The target is alpha-ribazole phosphatase from Polycladomyces.

Target sequence: MRLIWVRHGETEGNRQGRYVGHWDDPINERGRQQARMVAERLSRERVSAIYTSDLCRAKETASIIAAHHPLVRLTITPLLRECGFGEWEGRTYDEIAANEEIHLRRWYDDPWCVSPPGGECLQEMEQRISRWLEAVAVCYGSGDTLVAVAHAGPIRLFHAKWVKRNPRALWDFSLPHGGVLAVRRSRDGWEEEPWNPS

Starting nanobody (VHH), numbered sequentially rather than by an antibody scheme: QVQLVETGGGLVQPGGSLKLSCAASGSISNIIIMGWYRQAPGKQRELVATMSKKGNTLSEDSVKGRFTISRDNAKNTVYLQMNSLKPEDTAVYYCNALVGPYDPTSYWGQGTQVTVSS

Predicted complex (target, then binder):
């Protein structure tokens, strides 16, 4: 089974440098351009299924992709949501750091166990991403290609947990908006592969 | 892209001192946290000391009072002054810069060896 992760297009909150998790911020015009570009590149793939986070920025990006695959099922799931940022939602680093810099730094040091106030830690996200991976493994096999439209958090978690098998690698990986992480299931887990559709 | 260059490691006797330097270059305006981690043979990499954009520091308990992190903004350089060194401080010391804040990405230096032995 091949899995192509897509990071949603840019939102205005992203452009302004705000924490965008549960806050249902939509993609902006640049985000729509990013979605159109990745959709055109993905139109060359033989896609078996498209999954998307239920947050509108992911759904919009996924709808633009799905327009190139009209016979492919698009499934919306909350299991692919971004990390909940709780009281940090919609705020900048500097706004939060005015009163909570210690908590911010502890979260950056260990997001697996530390959560934003009223938010979610990555261990909680790992559980729901693991459930999604198990569910798709029942339905799809070798020779299938899945597209998953999601967020930086789930994609970084997947890369650190299942590709690198090193939780401390979380911040070593990043994708631009509309960027792609392509992986293939192997006997021993997941392996990153080049993705260069012409 | 951020490039980090560490200097200042070496061999020192117990009770001695070293000063590590890490110079940052490239796209440095978005660095929110810089500092030092270390990895002893057969052990996991661990935090030593970090400094935020505002100059606030966080240190591992075992080095508090012995190690001091500081910076020179004009040179985009962070320093680790290491005093009262012990054999247990022997490790490769890595500079780390966290670029963010909203799309965090860690950058690492090549590491510099610190060896404390008599």

All structures and binding effects described here are computed, and none has been tested experimentally.

The first mutant combines Thr50→Tyr in CDR2 with Tyr102→Trp in CDR3, and is disfavored by the calculation. In the starting design, Thr50 hydrogen-bonds to target Arg105, while Tyr102 rests against target Gly17, Arg18 and Tyr19. Both replacements add bulk, but the mutant cannot be placed reliably on the target, so its contacts are unknown. The starting design remains the best so far, or the incumbent.

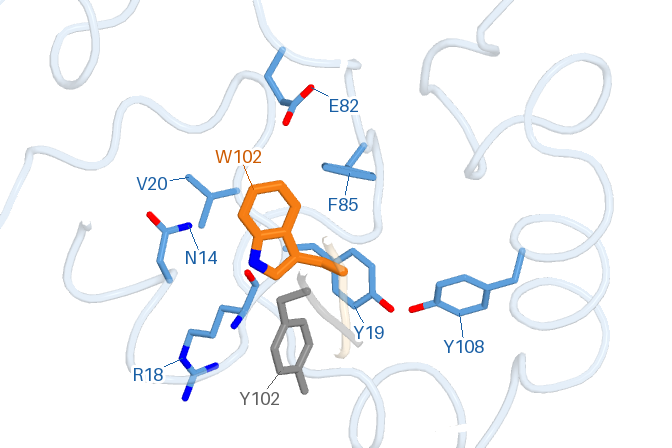
Tyr102→Trp is shown with the old side chain in gray, the new one in orange and target residues, including Arg18, Tyr19 and Phe85, in blue. Only one of the repeated predictions is pictured each time, with dashes for its possible hydrogen bonds; a bond that most other predictions lack is treated as absent in the text.

With Asp103→Trp and Pro104→Asn, both in CDR3, predicted binding is reduced. In the incumbent, Asp103 forms salt bridges with target Arg7 and Arg156, and Pro104 lies against target Tyr108 and Trp171. The mutant's placement is again uncertain, although removing both a complementary charge and a nonpolar ring is a plausible cause.

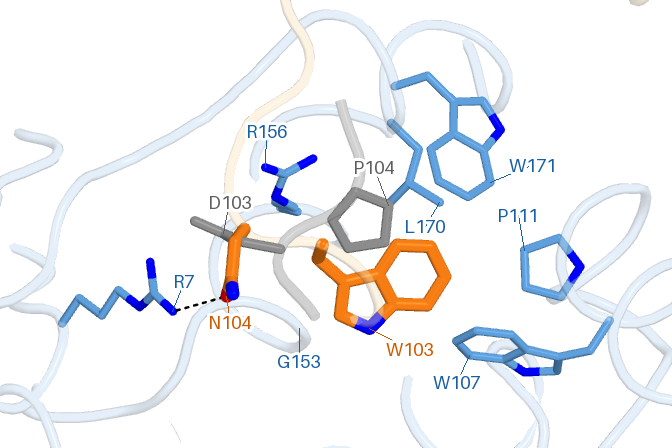
Asp103→Trp and Pro104→Asn are shown with target Arg7, Trp107, Arg156 and Trp171.

Asn56→Leu in CDR2 and Pro101→Ala in CDR3 are together computed to be strongly favorable, and both are carried forward. Asn56 hydrogen-bonds to target Glu101 and Arg105, whereas leucine packs against both and against target Ile102, probably exploiting the nonpolar stems of the charged side chains. Binder Leu58 also comes to touch target Arg105. Ala101 keeps the backbone hydrogen bond to target Tyr108 and the contact with Tyr93, and adds target Tyr19. These gains appear to outweigh losses that include the hydrogen bond from binder Tyr37 to target Asp109, though neither mutation can be credited alone.

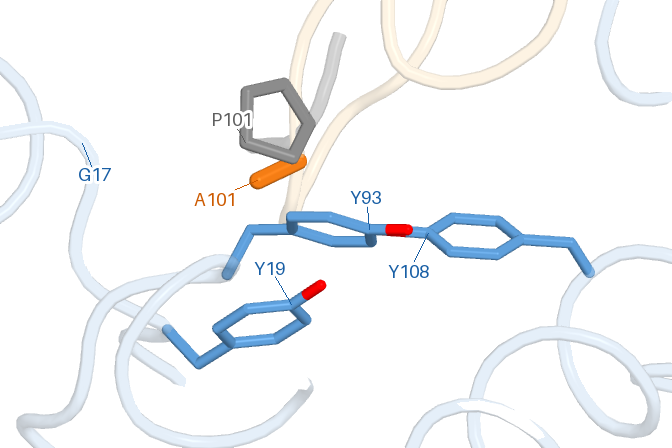
Pro101→Ala is shown with target Gly17, Tyr19, Tyr93 and Tyr108.

Ile33→Trp in CDR1 with Ser106→Phe in CDR3 leaves predicted binding essentially unchanged, and the incumbent stays. Ile33 touches target Arg105 and Tyr108; tryptophan touches target Glu101 and Arg105 and hydrogen-bonds to Tyr93. Phe106, like serine, lies against target Trp171 and bonds to it backbone to backbone, an interaction that needs no particular side chain. Gains and losses elsewhere in the interface may roughly cancel.

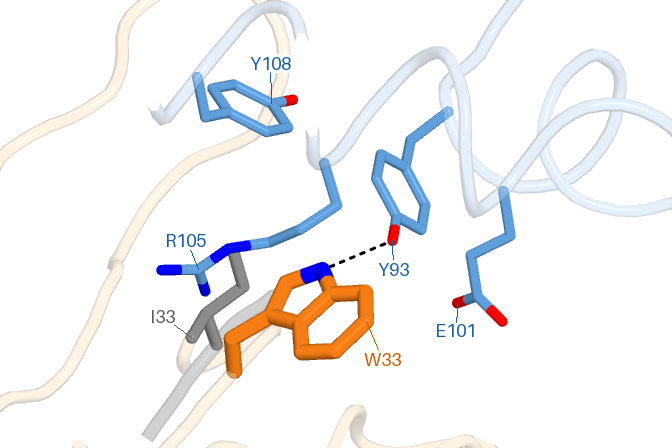
Ile33→Trp appears beside target Tyr93, Glu101, Arg105 and Tyr108.

Leu58→Trp in CDR2 and Gly100→Phe in CDR3 are jointly expected to hurt considerably. Residue 58 touches target Arg105 in either form, and residue 100 has no stable target contact in either. The added bulk thus finds no new partner, while binder Ile33 loses contact with target Arg105. These small differences do not explain so large a penalty, although the loop may need glycine's flexibility.

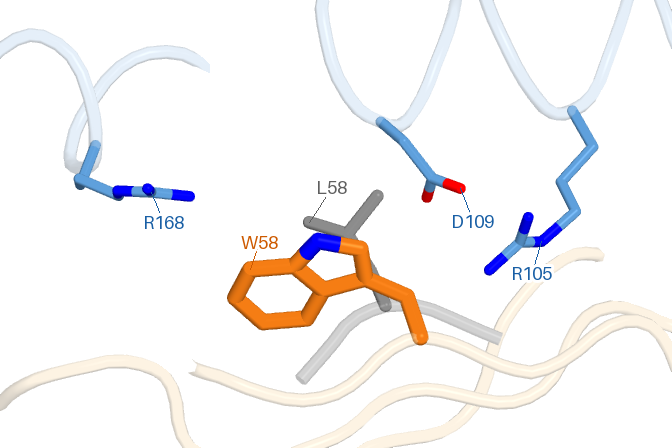
Leu58→Trp is shown with target Arg105, Asp109 and Arg168, with the old binder superimposed on the new pose.

Lys54→Arg in CDR2 with Tyr102→Thr is predicted to be helpful, and this mutant becomes the incumbent. Where lysine only leans on target Glu101, arginine adds a salt bridge to it and reaches target Ala97. Tyr102 contacts target Asn14, Arg18, Tyr19 and Phe85; the smaller threonine sits against target Gly17, Arg18 and Tyr19, giving up a hydrogen bond to Asn14. Binder Ala101 loses its contact with target Tyr19. The gain could come from the arginine, from an easier fit at position 102, or from both.

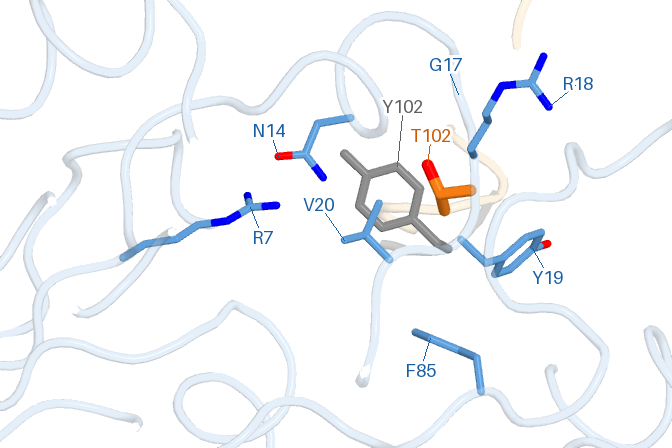
Tyr102→Thr is shown among target Asn14, Gly17, Arg18, Tyr19 and Phe85.

With Thr50→Asp and Thr102→Asp, predicted binding is improved, and both mutations join the incumbent. At position 50, a hydrogen bond to target Arg105 becomes a salt bridge. Asp102 leaves target Gly17 and Arg18, lies against Tyr19 and Phe85, and hydrogen-bonds to the backbone of target Val20, so each carboxylate has a suitable partner. Binder Thr105 gains a hydrogen bond to target Arg156, and Arg54 exchanges its salt bridge with target Glu101 for a backbone hydrogen bond. Meanwhile, binder Ala101 trades target Tyr93 for Tyr19, and Ile33 loses target Tyr108.

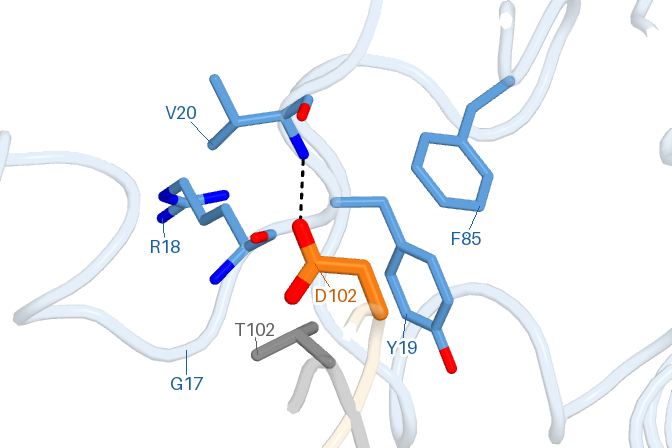
Thr102→Asp appears with target Gly17, Arg18, Tyr19, Val20 and Phe85.

The calculation disfavors the next mutant, Asp50→Gln with Ala101→Thr. Glutamine still touches and hydrogen-bonds to target Arg105 but, being neutral, cannot form the salt bridge. Thr101 keeps alanine's contacts and adds target Gly17. Elsewhere, binder Ile33 parts from target Arg105, and Arg54 loses its backbone bond to target Glu101. The missing charge is a likely cause, but its effect is not isolated.

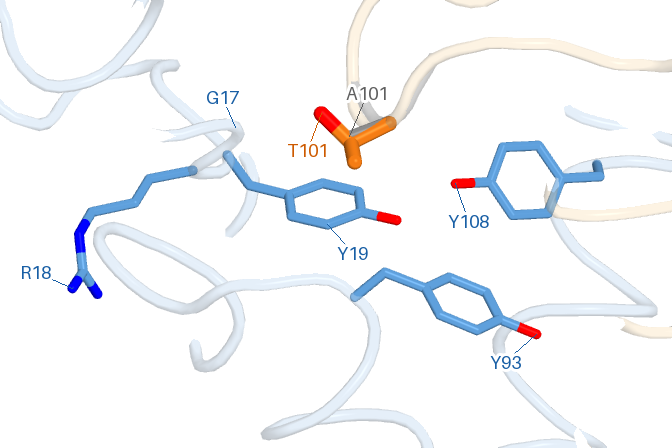
Ala101→Thr is shown with target Gly17, Tyr19, Tyr93 and Tyr108.

Asn30→Leu in CDR1 with Asp102→Trp is computed to be unfavorable. Leucine settles against target Tyr93, which asparagine only grazes. Tryptophan spreads across target Asn14, Gly17, Arg18, Tyr19 and Phe85, but lacks aspartate's hydrogen bond to the Val20 backbone. Broader packing apparently does not compensate for a well-placed polar group.

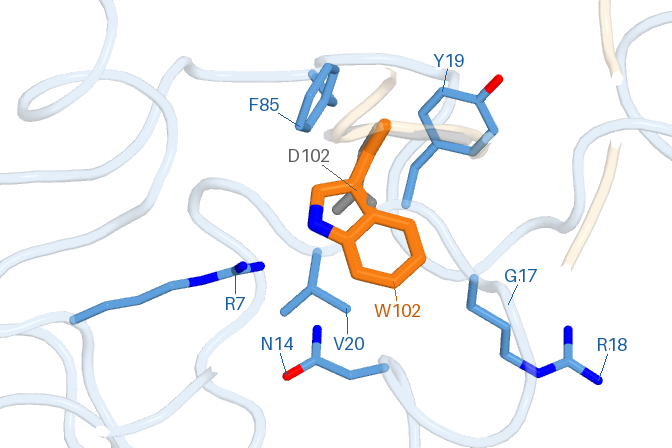
Asp102→Trp is shown among target Asn14, Arg18, Tyr19, Val20 and Phe85.

Asp102→Tyr and Thr105→Tyr, both in CDR3, are predicted to be harmful as a pair. Tyr102 hydrogen-bonds to target Asn14 instead of Val20 and packs along target Gly17 to Tyr19. Binder Tyr105 extends threonine's contact with target Ser174 to Asp172 and Phe173, but forfeits the hydrogen bond to target Arg156. Here too, the bonds made by short side chains seem to be worth more than added aromatic surface.

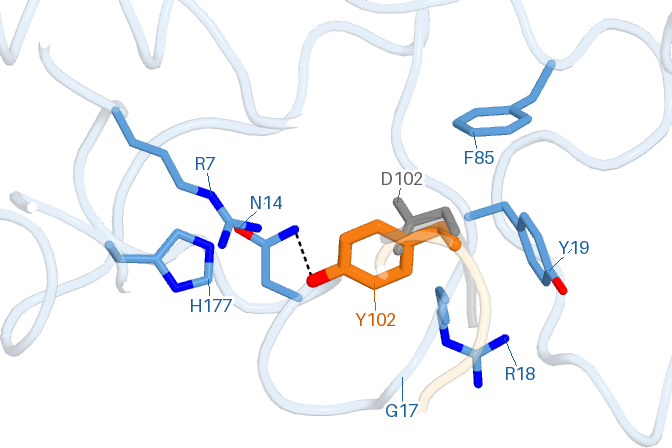
Asp102→Tyr appears beside target Asn14, Gly17, Arg18 and Tyr19.

Ser52→Ala in CDR2 with Ala101→Ser is predicted to be harmless but brings no clear gain, so the incumbent is retained. Ala52 replaces a hydrogen bond to target Glu101 with simple packing. Ser101 reproduces alanine's contact with target Tyr19 and its backbone bond to target Tyr108. Unless opposing effects cancel, either small residue serves at both positions.

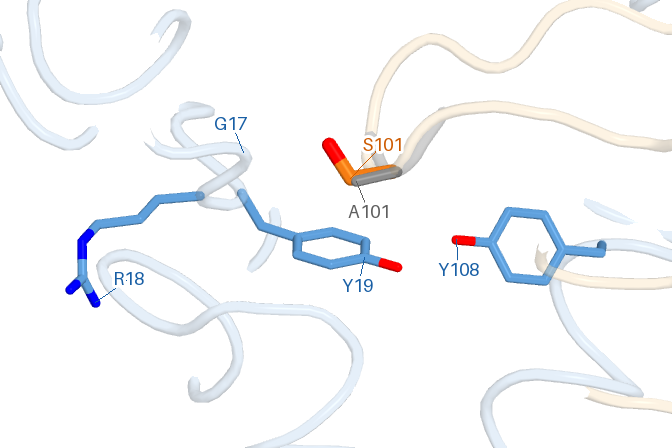
Ala101→Ser is shown with target Gly17, Arg18, Tyr19 and Tyr108.

When Ile32→Trp in CDR1 is combined with Ser52→Tyr, predicted binding is sharply reduced. Trp32 touches the same target residues as isoleucine, Tyr93 and Tyr108. Tyr52 lies against target Glu101 and Arg105 without serine's hydrogen bond, and binder Lys53 loses contact with target Tyr93. Since the alanine mutant tolerates the loss of that bond, crowding by one or both rings is the likelier explanation.

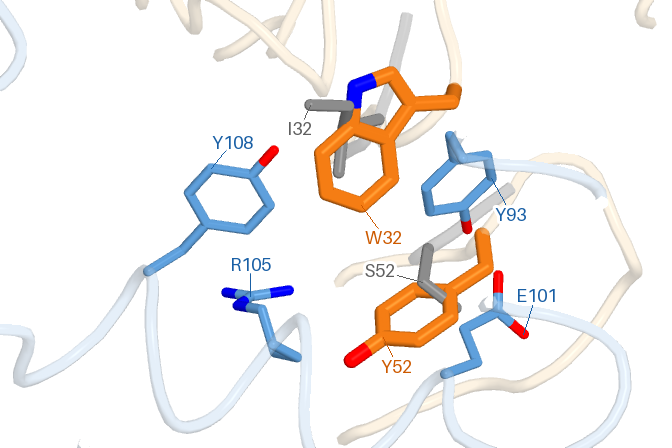
Ser52→Tyr and Ile32→Trp are shown with target Tyr93, Glu101, Arg105 and Tyr108.

Gly55→Pro in CDR2 with Pro104→Val is strongly disfavored by the calculation. Gly55 only brushes target Glu101, and proline makes no lasting contact. Val104 preserves the packing against target Tyr108 and Trp171 and the backbone bond to target Arg156. The contacts therefore explain little. Replacing a glycine and a proline changes the conformations open to the backbone, which may strain either loop.

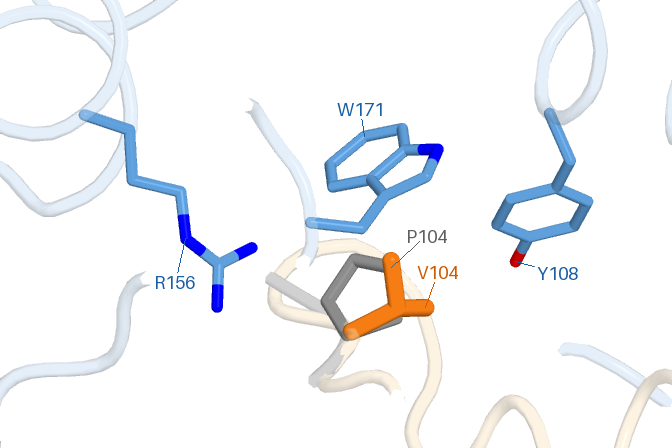
Pro104→Val appears with target Tyr108, Arg156 and Trp171.

Ser52→Asn and Gly55→Tyr are together expected to hurt. Asparagine maintains the hydrogen bond to target Glu101, while Tyr55 finds no stable partner. Nearby, binder Arg54 loses its backbone bond to target Glu101, and Leu56 separates from target Ile102. This suggests that the larger residues disturb the seating of CDR2.

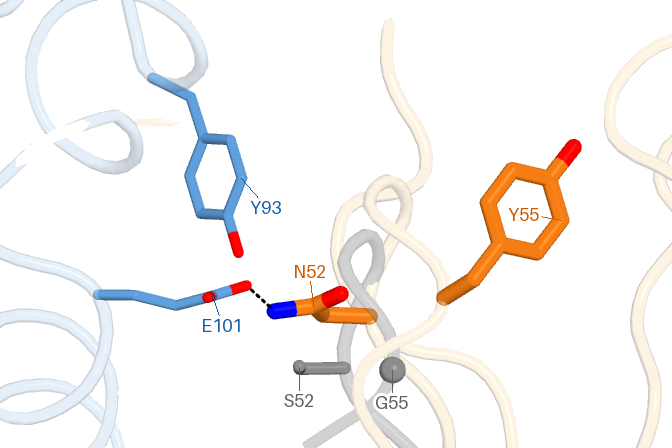
Ser52→Asn and Gly55→Tyr are shown with target Tyr93 and Glu101.

The adjacent CDR2 mutations Ser52→Arg and Lys53→Met are computed to be highly unfavorable. Despite its charge, Arg52 does not take over serine's bond to target Glu101 and only skims target Asp109. Methionine loses both lysine's salt bridge to target Asp94 and its packing against target Tyr93. Binder Ile33, Arg54 and Leu56 also lose interactions, consistent with a displaced loop in addition to the missing charge pair.

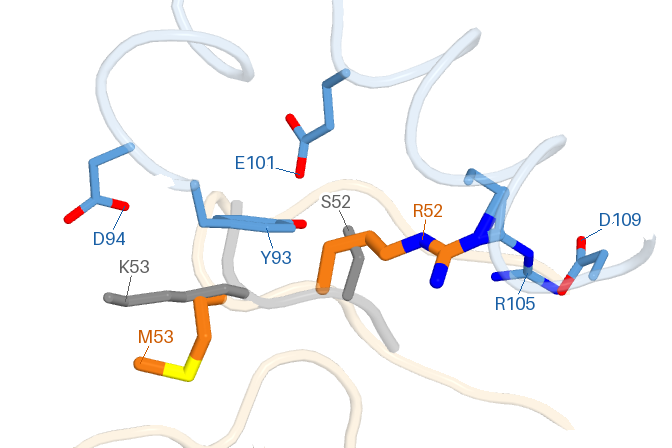
Ser52→Arg and Lys53→Met appear with target Tyr93, Asp94, Glu101 and Asp109.

Ile32→Val with Pro104→Trp is predicted to be very harmful. The shorter valine keeps target Tyr93 but no longer reaches target Tyr108. Trp104 also loses that tyrosine, although it retains target Trp171 and the backbone bond to Arg156 and extends to target Cys83, Phe85, Trp107, Leu122 and Gly153. Binder Asp102 parts from target Tyr19, and Arg54 loses its backbone bond to target Glu101. Accommodating the indole may push other residues out of position.

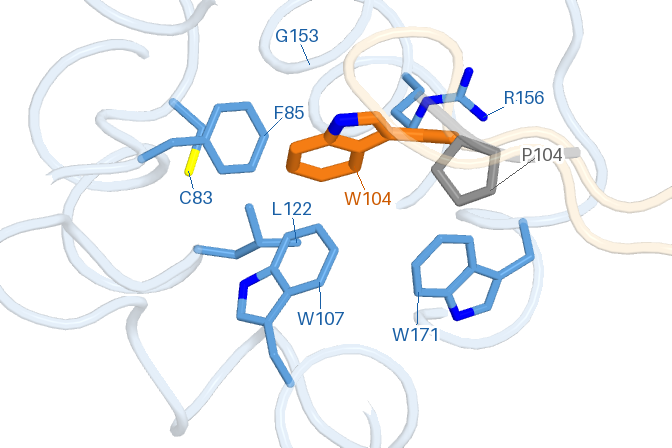
Pro104→Trp is shown among target Cys83, Phe85, Trp107, Leu122, Gly153 and Trp171.

With Gly55→His and Pro104→Trp, predicted binding is greatly reduced. Histidine makes no steady contact in place of glycine's slight one, and tryptophan enters much the same pocket as before. Binder Asp102 gains a hydrogen bond to target Asn14 but loses target Tyr19 and Val20, and the Arg54 backbone bond is lost again. Two large penalties with different partner mutations implicate Trp104, although His55 may contribute.

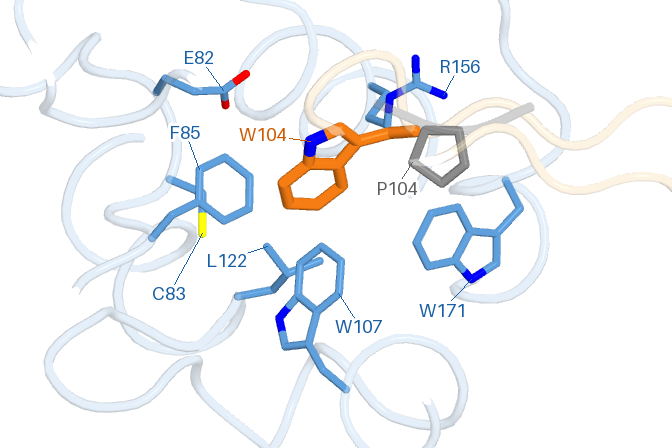
Pro104→Trp appears with target Glu82, Cys83, Phe85, Trp107, Arg156 and Trp171.

The best design overall carries Thr50→Asp, Lys54→Arg, Asn56→Leu, Pro101→Ala and Tyr102→Asp, the last reached by way of threonine. Its predicted binding is much improved over the start, and its interface is modeled with confidence.

Final sequence: QVQLVETGGGLVQPGGSLKLSCAASGSISNIIIMGWYRQAPGKQRELVADMSKRGLTLSEDSVKGRFTISRDNAKNTVYLQMNSLKPEDTAVYYCNALVGADDPTSYWGQGTQVTVSS

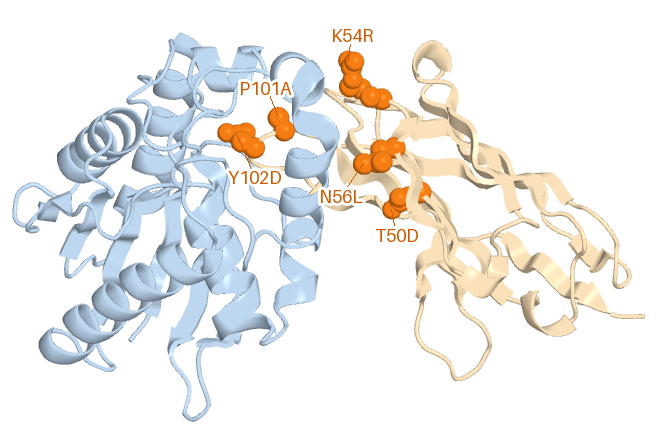
The final complex is shown with the target in pale blue, the binder in pale orange and the side chains that differ from the start as orange spheres.

The predictions favor a binder that pairs the target's charges and fits compact side chains against its aromatic residues. Because every mutant carries two mutations, the preferences of single positions are inferences. In CDR2, the favored arrangement has an acid at position 50 facing target Arg105, a base at 53 facing target Asp94, and arginine at 54 along target Ala97 and Glu101. Leucine at 56 covers target Glu101, Ile102 and Arg105, while binder Ile32, Ile33, Leu58 and Leu98 supply further nonpolar packing across the three loops.

In CDR3, the predictions favor alanine or serine at 101, aspartate at 102 for the target Val20 backbone, and aspartate at 103 for target Arg7. They also favor proline at 104 against target Tyr108 and Trp171, and threonine at 105 bonded to target Arg156. Position 106 holds target Trp171 through its backbone and appears more permissive. The changes to avoid are aromatic residues at 102, large side chains at 52, removal of the paired charges, and replacement of Gly55, Pro104 and possibly Gly100. No mutant that introduces an aromatic residue improves predicted binding, even when the new ring touches more of the target.